Q: The target is large ribosomal subunit protein bL21 from Thermodesulfovibrio yellowstonii: MYAIIETGGKQFRVKSGDIVKIEKLNIEPGQEVIFDKVLLFKGNEGLKIGNPYIEGVKVKAEVIDEKKDKKVLVYSPPSKKAIHKLKGHRQWYTKIKIKEIVGG

The starting nanobody, numbered sequentially along its chain, is: EVQLVESGGGLVQPGGSLRLSCAASGFTIRDHSMHWVRQAPGKGLEWIGRISLFGSTKYAPSLKSLVTISRDNSKNTLYLQMNSLRAEDTATYYCVRITASDDDSPTVHWGQGTTVTVSS

Backbone model:
């Protein structure tokens, strides 16, 4: 089974265990990330195609690497607030590892 | 409903050890990246560490030799083992679930906190 997701204005075919290079997210390596913009899902029970996105199907992944222009997801917030950004200026990519396709 | 309930806090002497628990309900703890955070009286929040989706751990450099994060998936429970406790470890300890997205609006669920006091 696999899905096609949209992130950073680009489309990626993904399945569990894949390592994918995507547009930079500025999220700390080791943090889970959810992709809600699923264009297509091929599962055991057939093919689903979104218009433009499939409701109720998500892709769960973990950030495994990110170069320059880093944005740190706040897991130790300095003021009890939600996630804060870290910025840099090398326009590189984020590597993610796909854990699973949820809701398919 | 997502809920996180910490326990195991209390009074402990310097040099002692303590294990905190965080019971999760409304979700399966194995399927999420989980964090521990603390707040000492009158201080800001301090990140302790996390266990990732694939089971790897990372800790704040200053705490790395003193703490261990683990989980028991059969009990849906996250743990924080703390050793060689010092007065500066006195704080309220929270477990936190953070889920990022490819937009910049993460979902964050906090536990209620459990208080640890390290004192002679």
């Amino acid at each position: 089974m696999y899905a096609i997701i949209e992130t950073g204005g680009k489309q990626f075919r993904v399945k569990s265990g894949d390592i994918v290079k995507i547009e930079k997210l500025n999220i700390e390596p080791g943090q889970e990330v959810i992709f809600d913009k699923v264009l297509l899902f091929k599962g055991n029970e057939g093919l689903k195609i979104g218009n433009p996105y499939i409701e109720g199907v998500k892709v769960k992944a973990e950030v495994i690497d990110e170069k320059k222009d880093k944005k740190v997801l706040v897991y130790s917030p300095p003021s009890k607030k939600a996630i804060h950004k870290l910025k840099g200026h090398r326009q590189w990519y984020t590597k993610i590892k796909i854990k699973e396709i949820v809701g398919g | 409903e997502v809920q996180l309930v910490e326990s195991g806090g209390g009074l402990v002497q310097p040099g002692g050890s303590l294990r905190l628990s965080c019971a999760a309900s409304g979700f399966t703890i194995r399927d999420h990246s989980m964090h521990w955070v603390r707040q000492a009286p009158g201080k800001g929040l301090e990140w302790i560490g996390r266990i990732s989706l694939f089971g790897s751990t990372k800790y704040a450099p200053s705490l790395k030799s003193l703490v261990t994060i683990s989980r028991d998936n059969s009990k849906n429970t996250l743990y924080l083992q703390m050793n060689s406790l010092r007065a500066e470890d006195t704080a309220t300890y929270y477990c936190v679930r953070i889920t990022a997205s490819d937009d910049d609006s993460p979902t964050v669920h906090w536990g209620q906190g459990t208080t640890v006091t390290v004192s002679s």

A: All the structures and outcomes here come from computational predictions assessed at the interface, not from measurements.

Q: What does S101T do in the binder's CDR3?

A: It gives a poorer predicted binder, so the starting design remains the baseline. The serine only grazes target I27, V33 and I34, and with threonine the binder cannot be placed reliably. Such light contacts do not explain the cost of an extra methyl group.

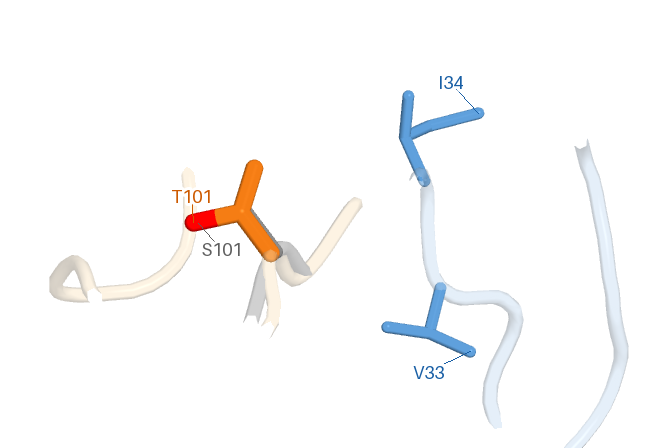
S101T is shown near target V33 and I34, with the old side chain gray, the new one orange and target residues blue. Each close-up shows one of several predicted models, with close polar atoms joined by dashes; the text goes by what most predictions agree on, which may be fewer bonds.

Q: What about H32W, in CDR1?

A: This variant is a far poorer predicted binder. Binder H32 rests against target E32 and hydrogen-bonds to it, whereas tryptophan leaves the docking uncertain. Its larger double ring may be unable to keep that geometry.

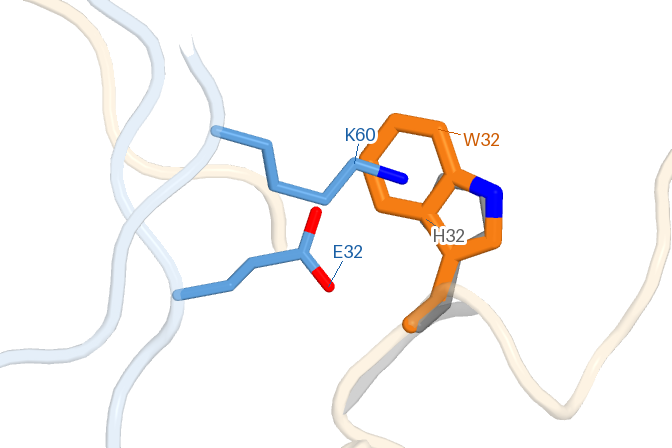
H32W is overlaid on the baseline pose beside target E32 and K60.

Q: How does S33Y/F54D fare, spanning CDR1 and CDR2?

A: It is a much poorer predicted binder, with no dependable placement. In the baseline, binder S33 touches target E32 and makes a backbone hydrogen bond to it, while F54 lies against target E62, K97 and K99. Tyrosine might crowd the first site and aspartate might repel E62, but their effects cannot be separated.

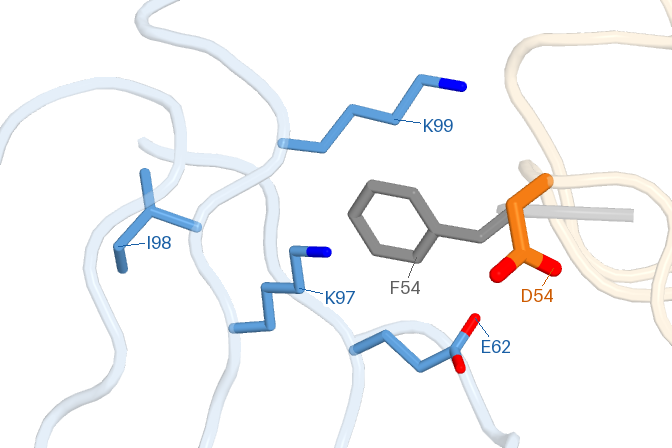
F54D is overlaid on the baseline pose near target E62, K97 and K99.

Q: And F54W alone, which keeps an aromatic ring?

A: That also makes a far poorer predicted binder. The phenylalanine's contacts with target E62, K97 and K99 give way to an uncertain complex. Those charged residues have hydrocarbon stems that can support a ring, but the ring's size and shape appear to matter.

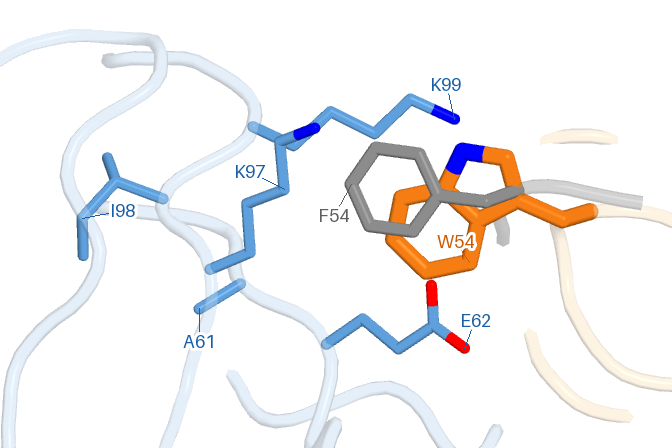
F54W is shown among target A61, E62, K97 and K99.

Q: What happens with S33N/D104G, in CDR1 and CDR3?

A: The result is a much poorer predicted binder whose position is unresolved. Binder D104 has no consistent target contact in the baseline, while S33 sits against target E32. Asparagine may fit badly there, although this pair does not isolate it.

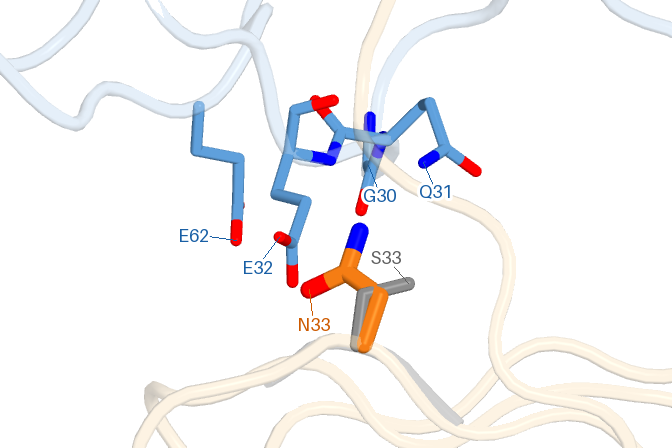
S33N is laid onto the baseline pose near target G30, Q31, E32 and E62.

Q: What does L53W do in CDR2?

A: It yields a far poorer predicted binder. The leucine nestles among target E32, K60, E62 and K99, with backbone hydrogen bonds to the last two. No reliable arrangement emerges for tryptophan, which plausibly needs more room than this site offers.

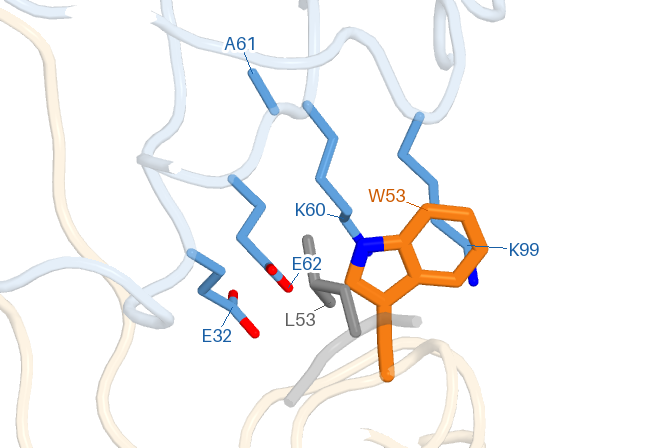
L53W is laid onto the baseline pose among target E32, K60, E62 and K99.

Q: How about H32Y/T99S, in CDR1 and CDR3?

A: Together they make a much poorer predicted binder, with uncertain docking. Binder H32 and T99 both touch and hydrogen-bond to target E32, and T99 also meets target I34. Tyrosine adds bulk and serine removes a methyl group, and either could disturb this shared site.

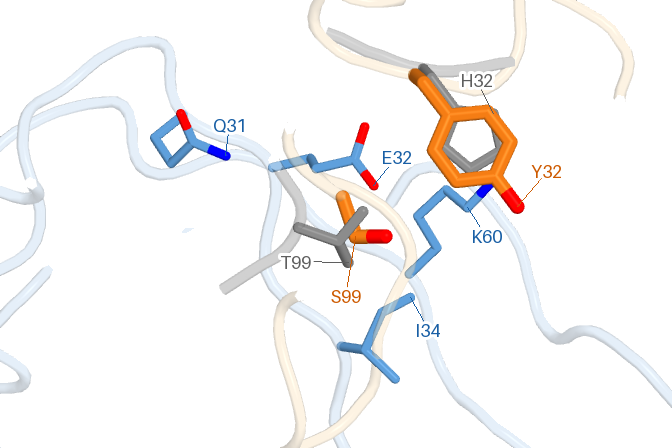
H32Y/T99S is overlaid on the baseline pose near target Q31, E32, I34 and K60.

Q: How about A100Y/D104G, both in CDR3?

A: This is a far better predicted binder, and both substitutions enter the baseline. Binder Y100 keeps the alanine's backbone-to-backbone hydrogen bonds with target strand residues E32 and I34, and lies against I27 and Q31 where alanine met I27 and V33. Binder G104 brushes target L25 and I27, whereas aspartate had no lasting contact. Elsewhere, binder S52 loses its packing against target G30, and binder I98 loses its packing and backbone hydrogen bond with target Q31.

The ring may cover more surface, and glycine may let the loop settle while removing a charge, but neither can be credited alone.

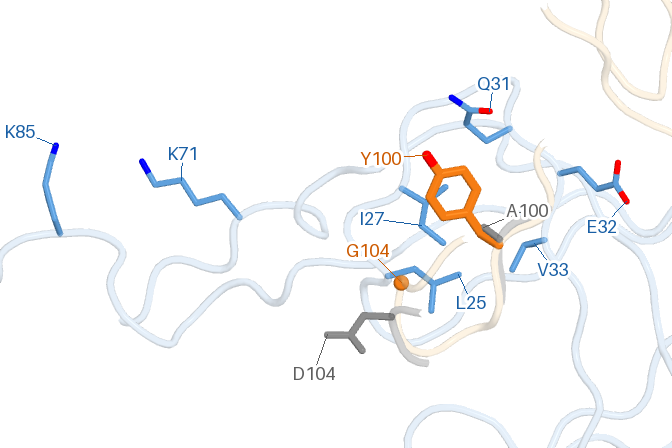
A100Y/D104G is shown with target L25, I27, Q31, E32 and V33.

Q: On that baseline, what does T99K do?

A: It produces a far poorer predicted binder. The lysine still touches target E32 and I34, but the threonine's hydrogen bond to E32 is gone and no salt bridge replaces it. A long, flexible chain seems ill suited here, even beside an opposite charge.

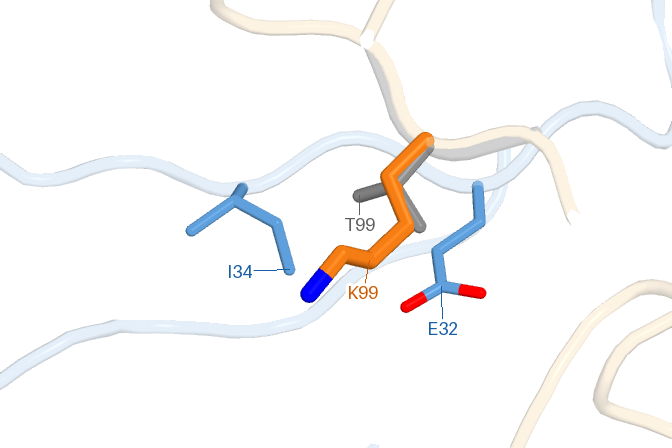
T99K is shown by target E32 and I34, with the baseline binder laid onto the variant's pose.

Q: And R50N, in CDR2?

A: It is about as good a predicted binder, and the baseline keeps arginine. Although R50 hydrogen-bonds to the backbone of target P29 in the starting design, it now only skims P29 and G30. Asparagine skims G30 alone, so there seems little to lose.

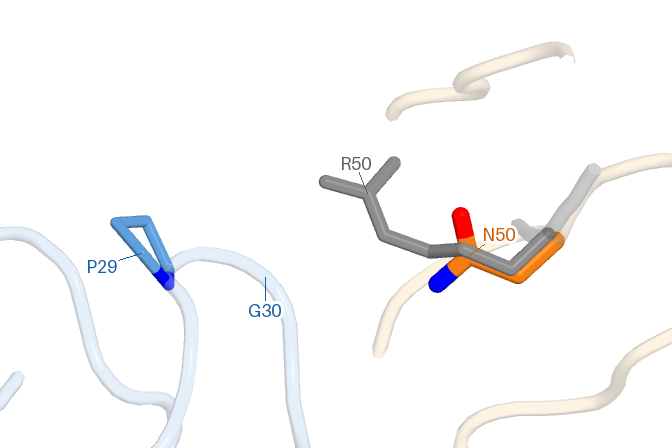
R50N is shown beside target P29 and G30.

Q: What does H32Y do by itself?

A: The variant is a much poorer predicted binder. Histidine's hydrogen bond and close fit with target E32 give way to an unsettled complex. On this baseline, then, tyrosine is costly without T99S.

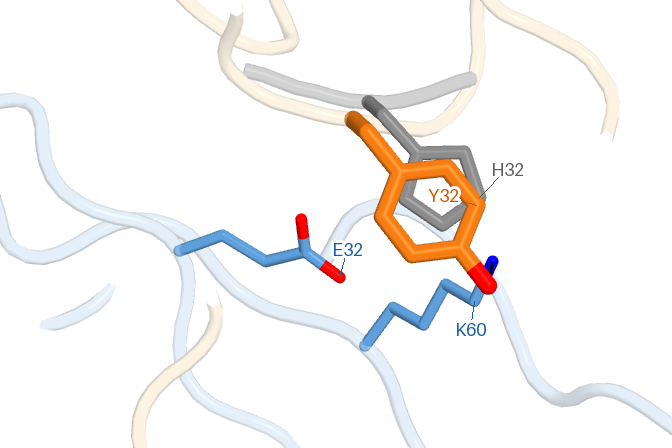
H32Y is shown beside target E32 and K60.

Q: What about S52H, in CDR2?

A: A far poorer predicted binder results. The serine hydrogen-bonds to target E62, and with histidine the binder has no clear placement. A ring probably cannot fit where the small hydroxyl reaches the carboxylate.

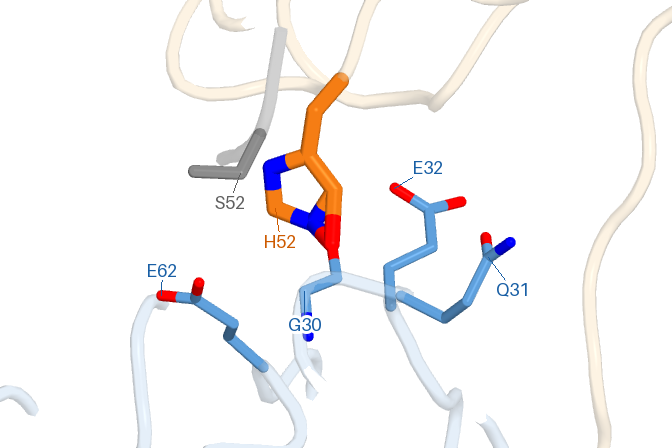
S52H is shown near target G30, Q31, E32 and E62.

Q: How does T99V fare in CDR3?

A: It is a better predicted binder and becomes the baseline. Valine keeps the contacts with target E32 and I34 while giving up the hydrogen bond to E32. Lysine loses that bond too, so the likely distinction is shape: valine preserves threonine's compact branching and offers I34 a more hydrophobic neighbor.

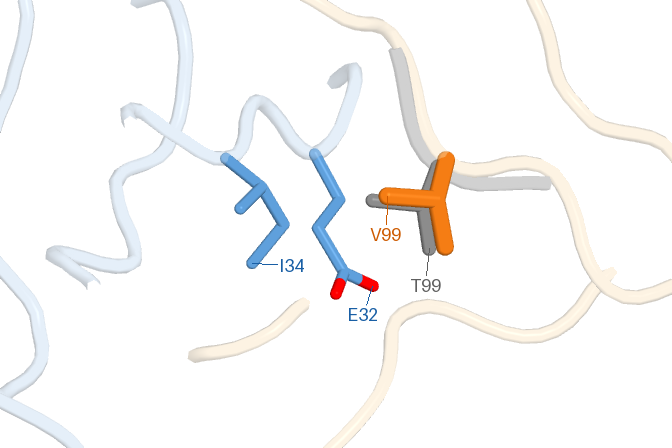
T99V is shown next to target E32 and I34.

Q: With V99 in place, what does H32Y do?

A: It again gives a far poorer predicted binder, without a trustworthy pose. Binder H32 still leans on target E32 and hydrogen-bonds to it in the baseline, and valine apparently does nothing to accommodate the longer tyrosine.

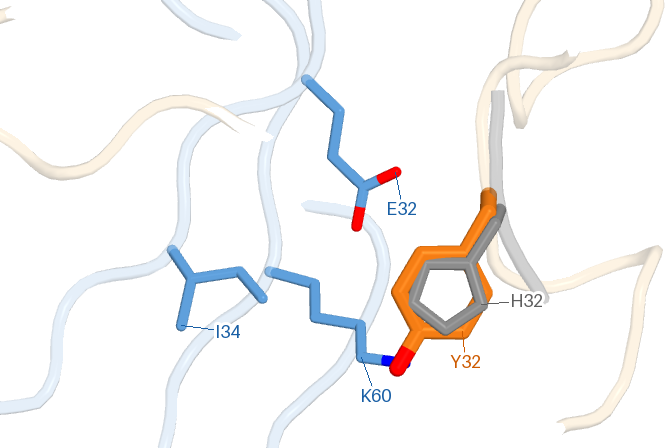
H32Y is shown with target E32, I34 and K60.

Q: And F54E, in CDR2?

A: This is a much poorer predicted binder. Phenylalanine spans target E62, K97 and K99, while glutamate leaves the docking in doubt despite the two lysines. Taken with F54W, this suggests that the patch favors a ring of suitable size over a complementary charge.

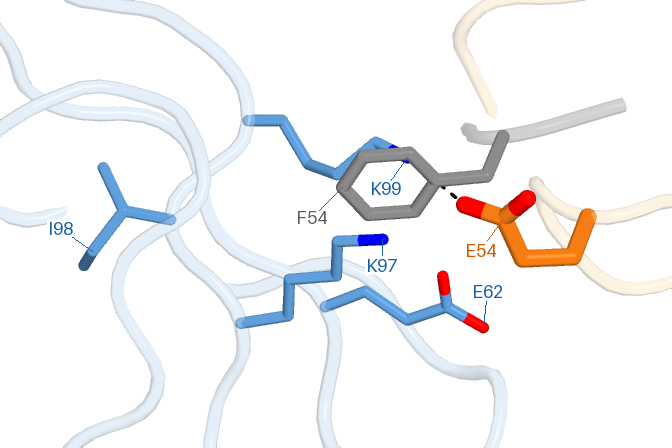
F54E is shown near target E62, K97 and K99.

Q: What about V108K, toward the end of CDR3?

A: It makes a better predicted binder and is carried into the baseline. Neither valine nor lysine touches the target consistently, so the contacts do not explain the gain.

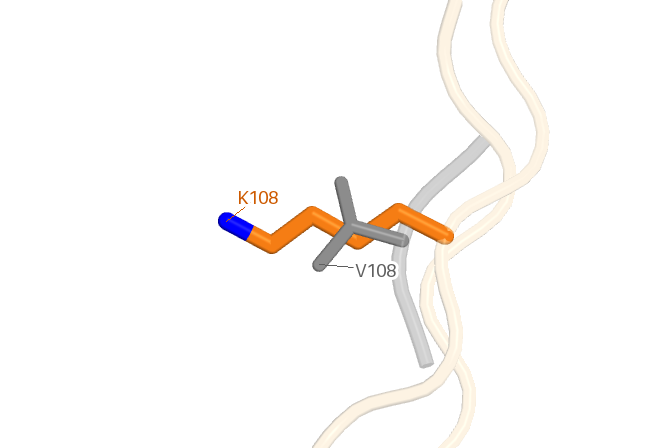
V108K is shown with no target residue close enough to draw.

Q: What does V99K do on this baseline?

A: It gives a far poorer predicted binder. Valine sits against target E32 and I34, and the lysine variant cannot be positioned with confidence. As with T99K, length or charge may be the difficulty.

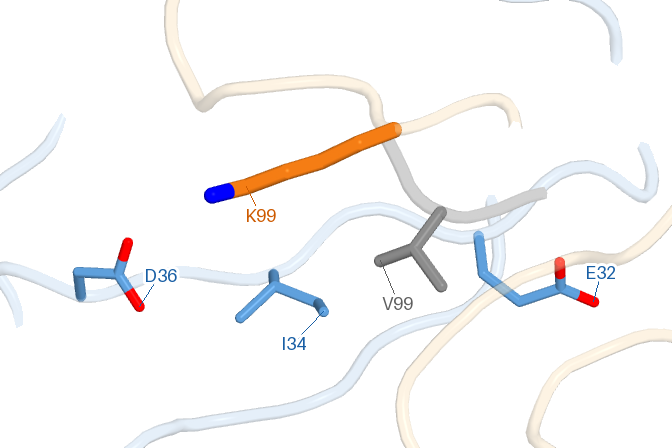
V99K is shown near target E32, I34 and D36.

Q: And V99Y?

A: It is a poorer predicted binder, so valine stays. Tyrosine still meets target E32 and I34, but binder H32 loses its packing against target E32, and binder Y100 loses a contact with target V33 that it has in this baseline. The bulky ring seems to unsettle its neighbors.

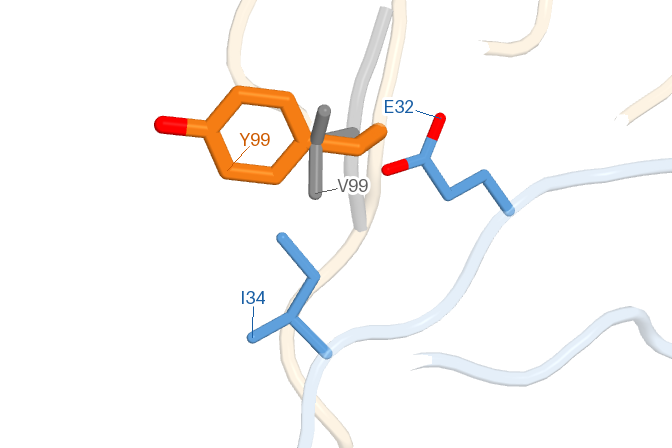
V99Y is shown next to target E32 and I34.

Q: Which design is best overall?

A: The one carrying T99V/A100Y/D104G/V108K is a far better predicted binder than the start, and its interface is modelled with confidence. Its sequence is: EVQLVESGGGLVQPGGSLRLSCAASGFTIRDHSMHWVRQAPGKGLEWIGRISLFGSTKYAPSLKSLVTISRDNSKNTLYLQMNSLRAEDTATYYCVRIVYSDDGSPTKHWGQGTTVTVSS

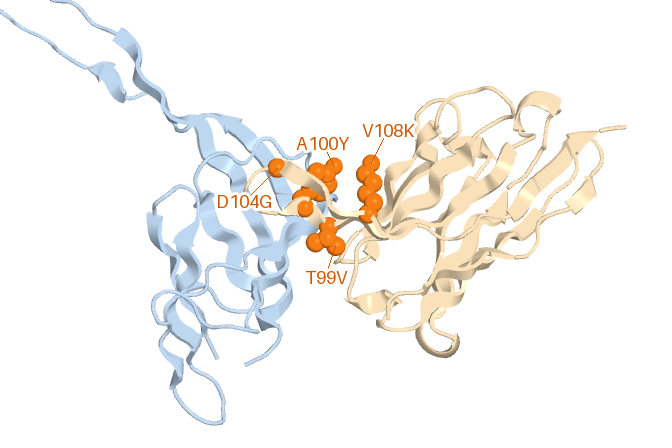
The final complex shows the target in pale blue and the binder in pale orange, with side chains that differ from the start as orange spheres.

Q: What does this target want from a binder?

A: The predictions favor a close fit to its exposed strands. In CDR3, that means backbone pairing from binder position 100 to target E32 and I34, with a compact, branched hydrophobic residue at 99. Tyrosine at 100, covering target I27, Q31 and V33, is favored together with glycine at 104, and lysine at 108 helps without steady contact. In the other loops, the predictions favor histidine at 32 against target E32, a small hydrogen-bond donor at 52 for target E62, leucine at 53, and phenylalanine at 54 across target E62, K97 and K99.

Binder S33 keeps its backbone hydrogen bond to target E32, though its replacements appear only in pairs. Binder D31 makes a backbone hydrogen bond to target K60, and D102 engages target T7 and F35, but neither is varied.

The predictions disfavor larger rings at binder positions 32 and 54, added bulk at 52 and 53, an acid at 54, and lysine or tyrosine at 99. Although this surface is rich in charged residues, matching its shape appears to count for more than placing opposite charges against it.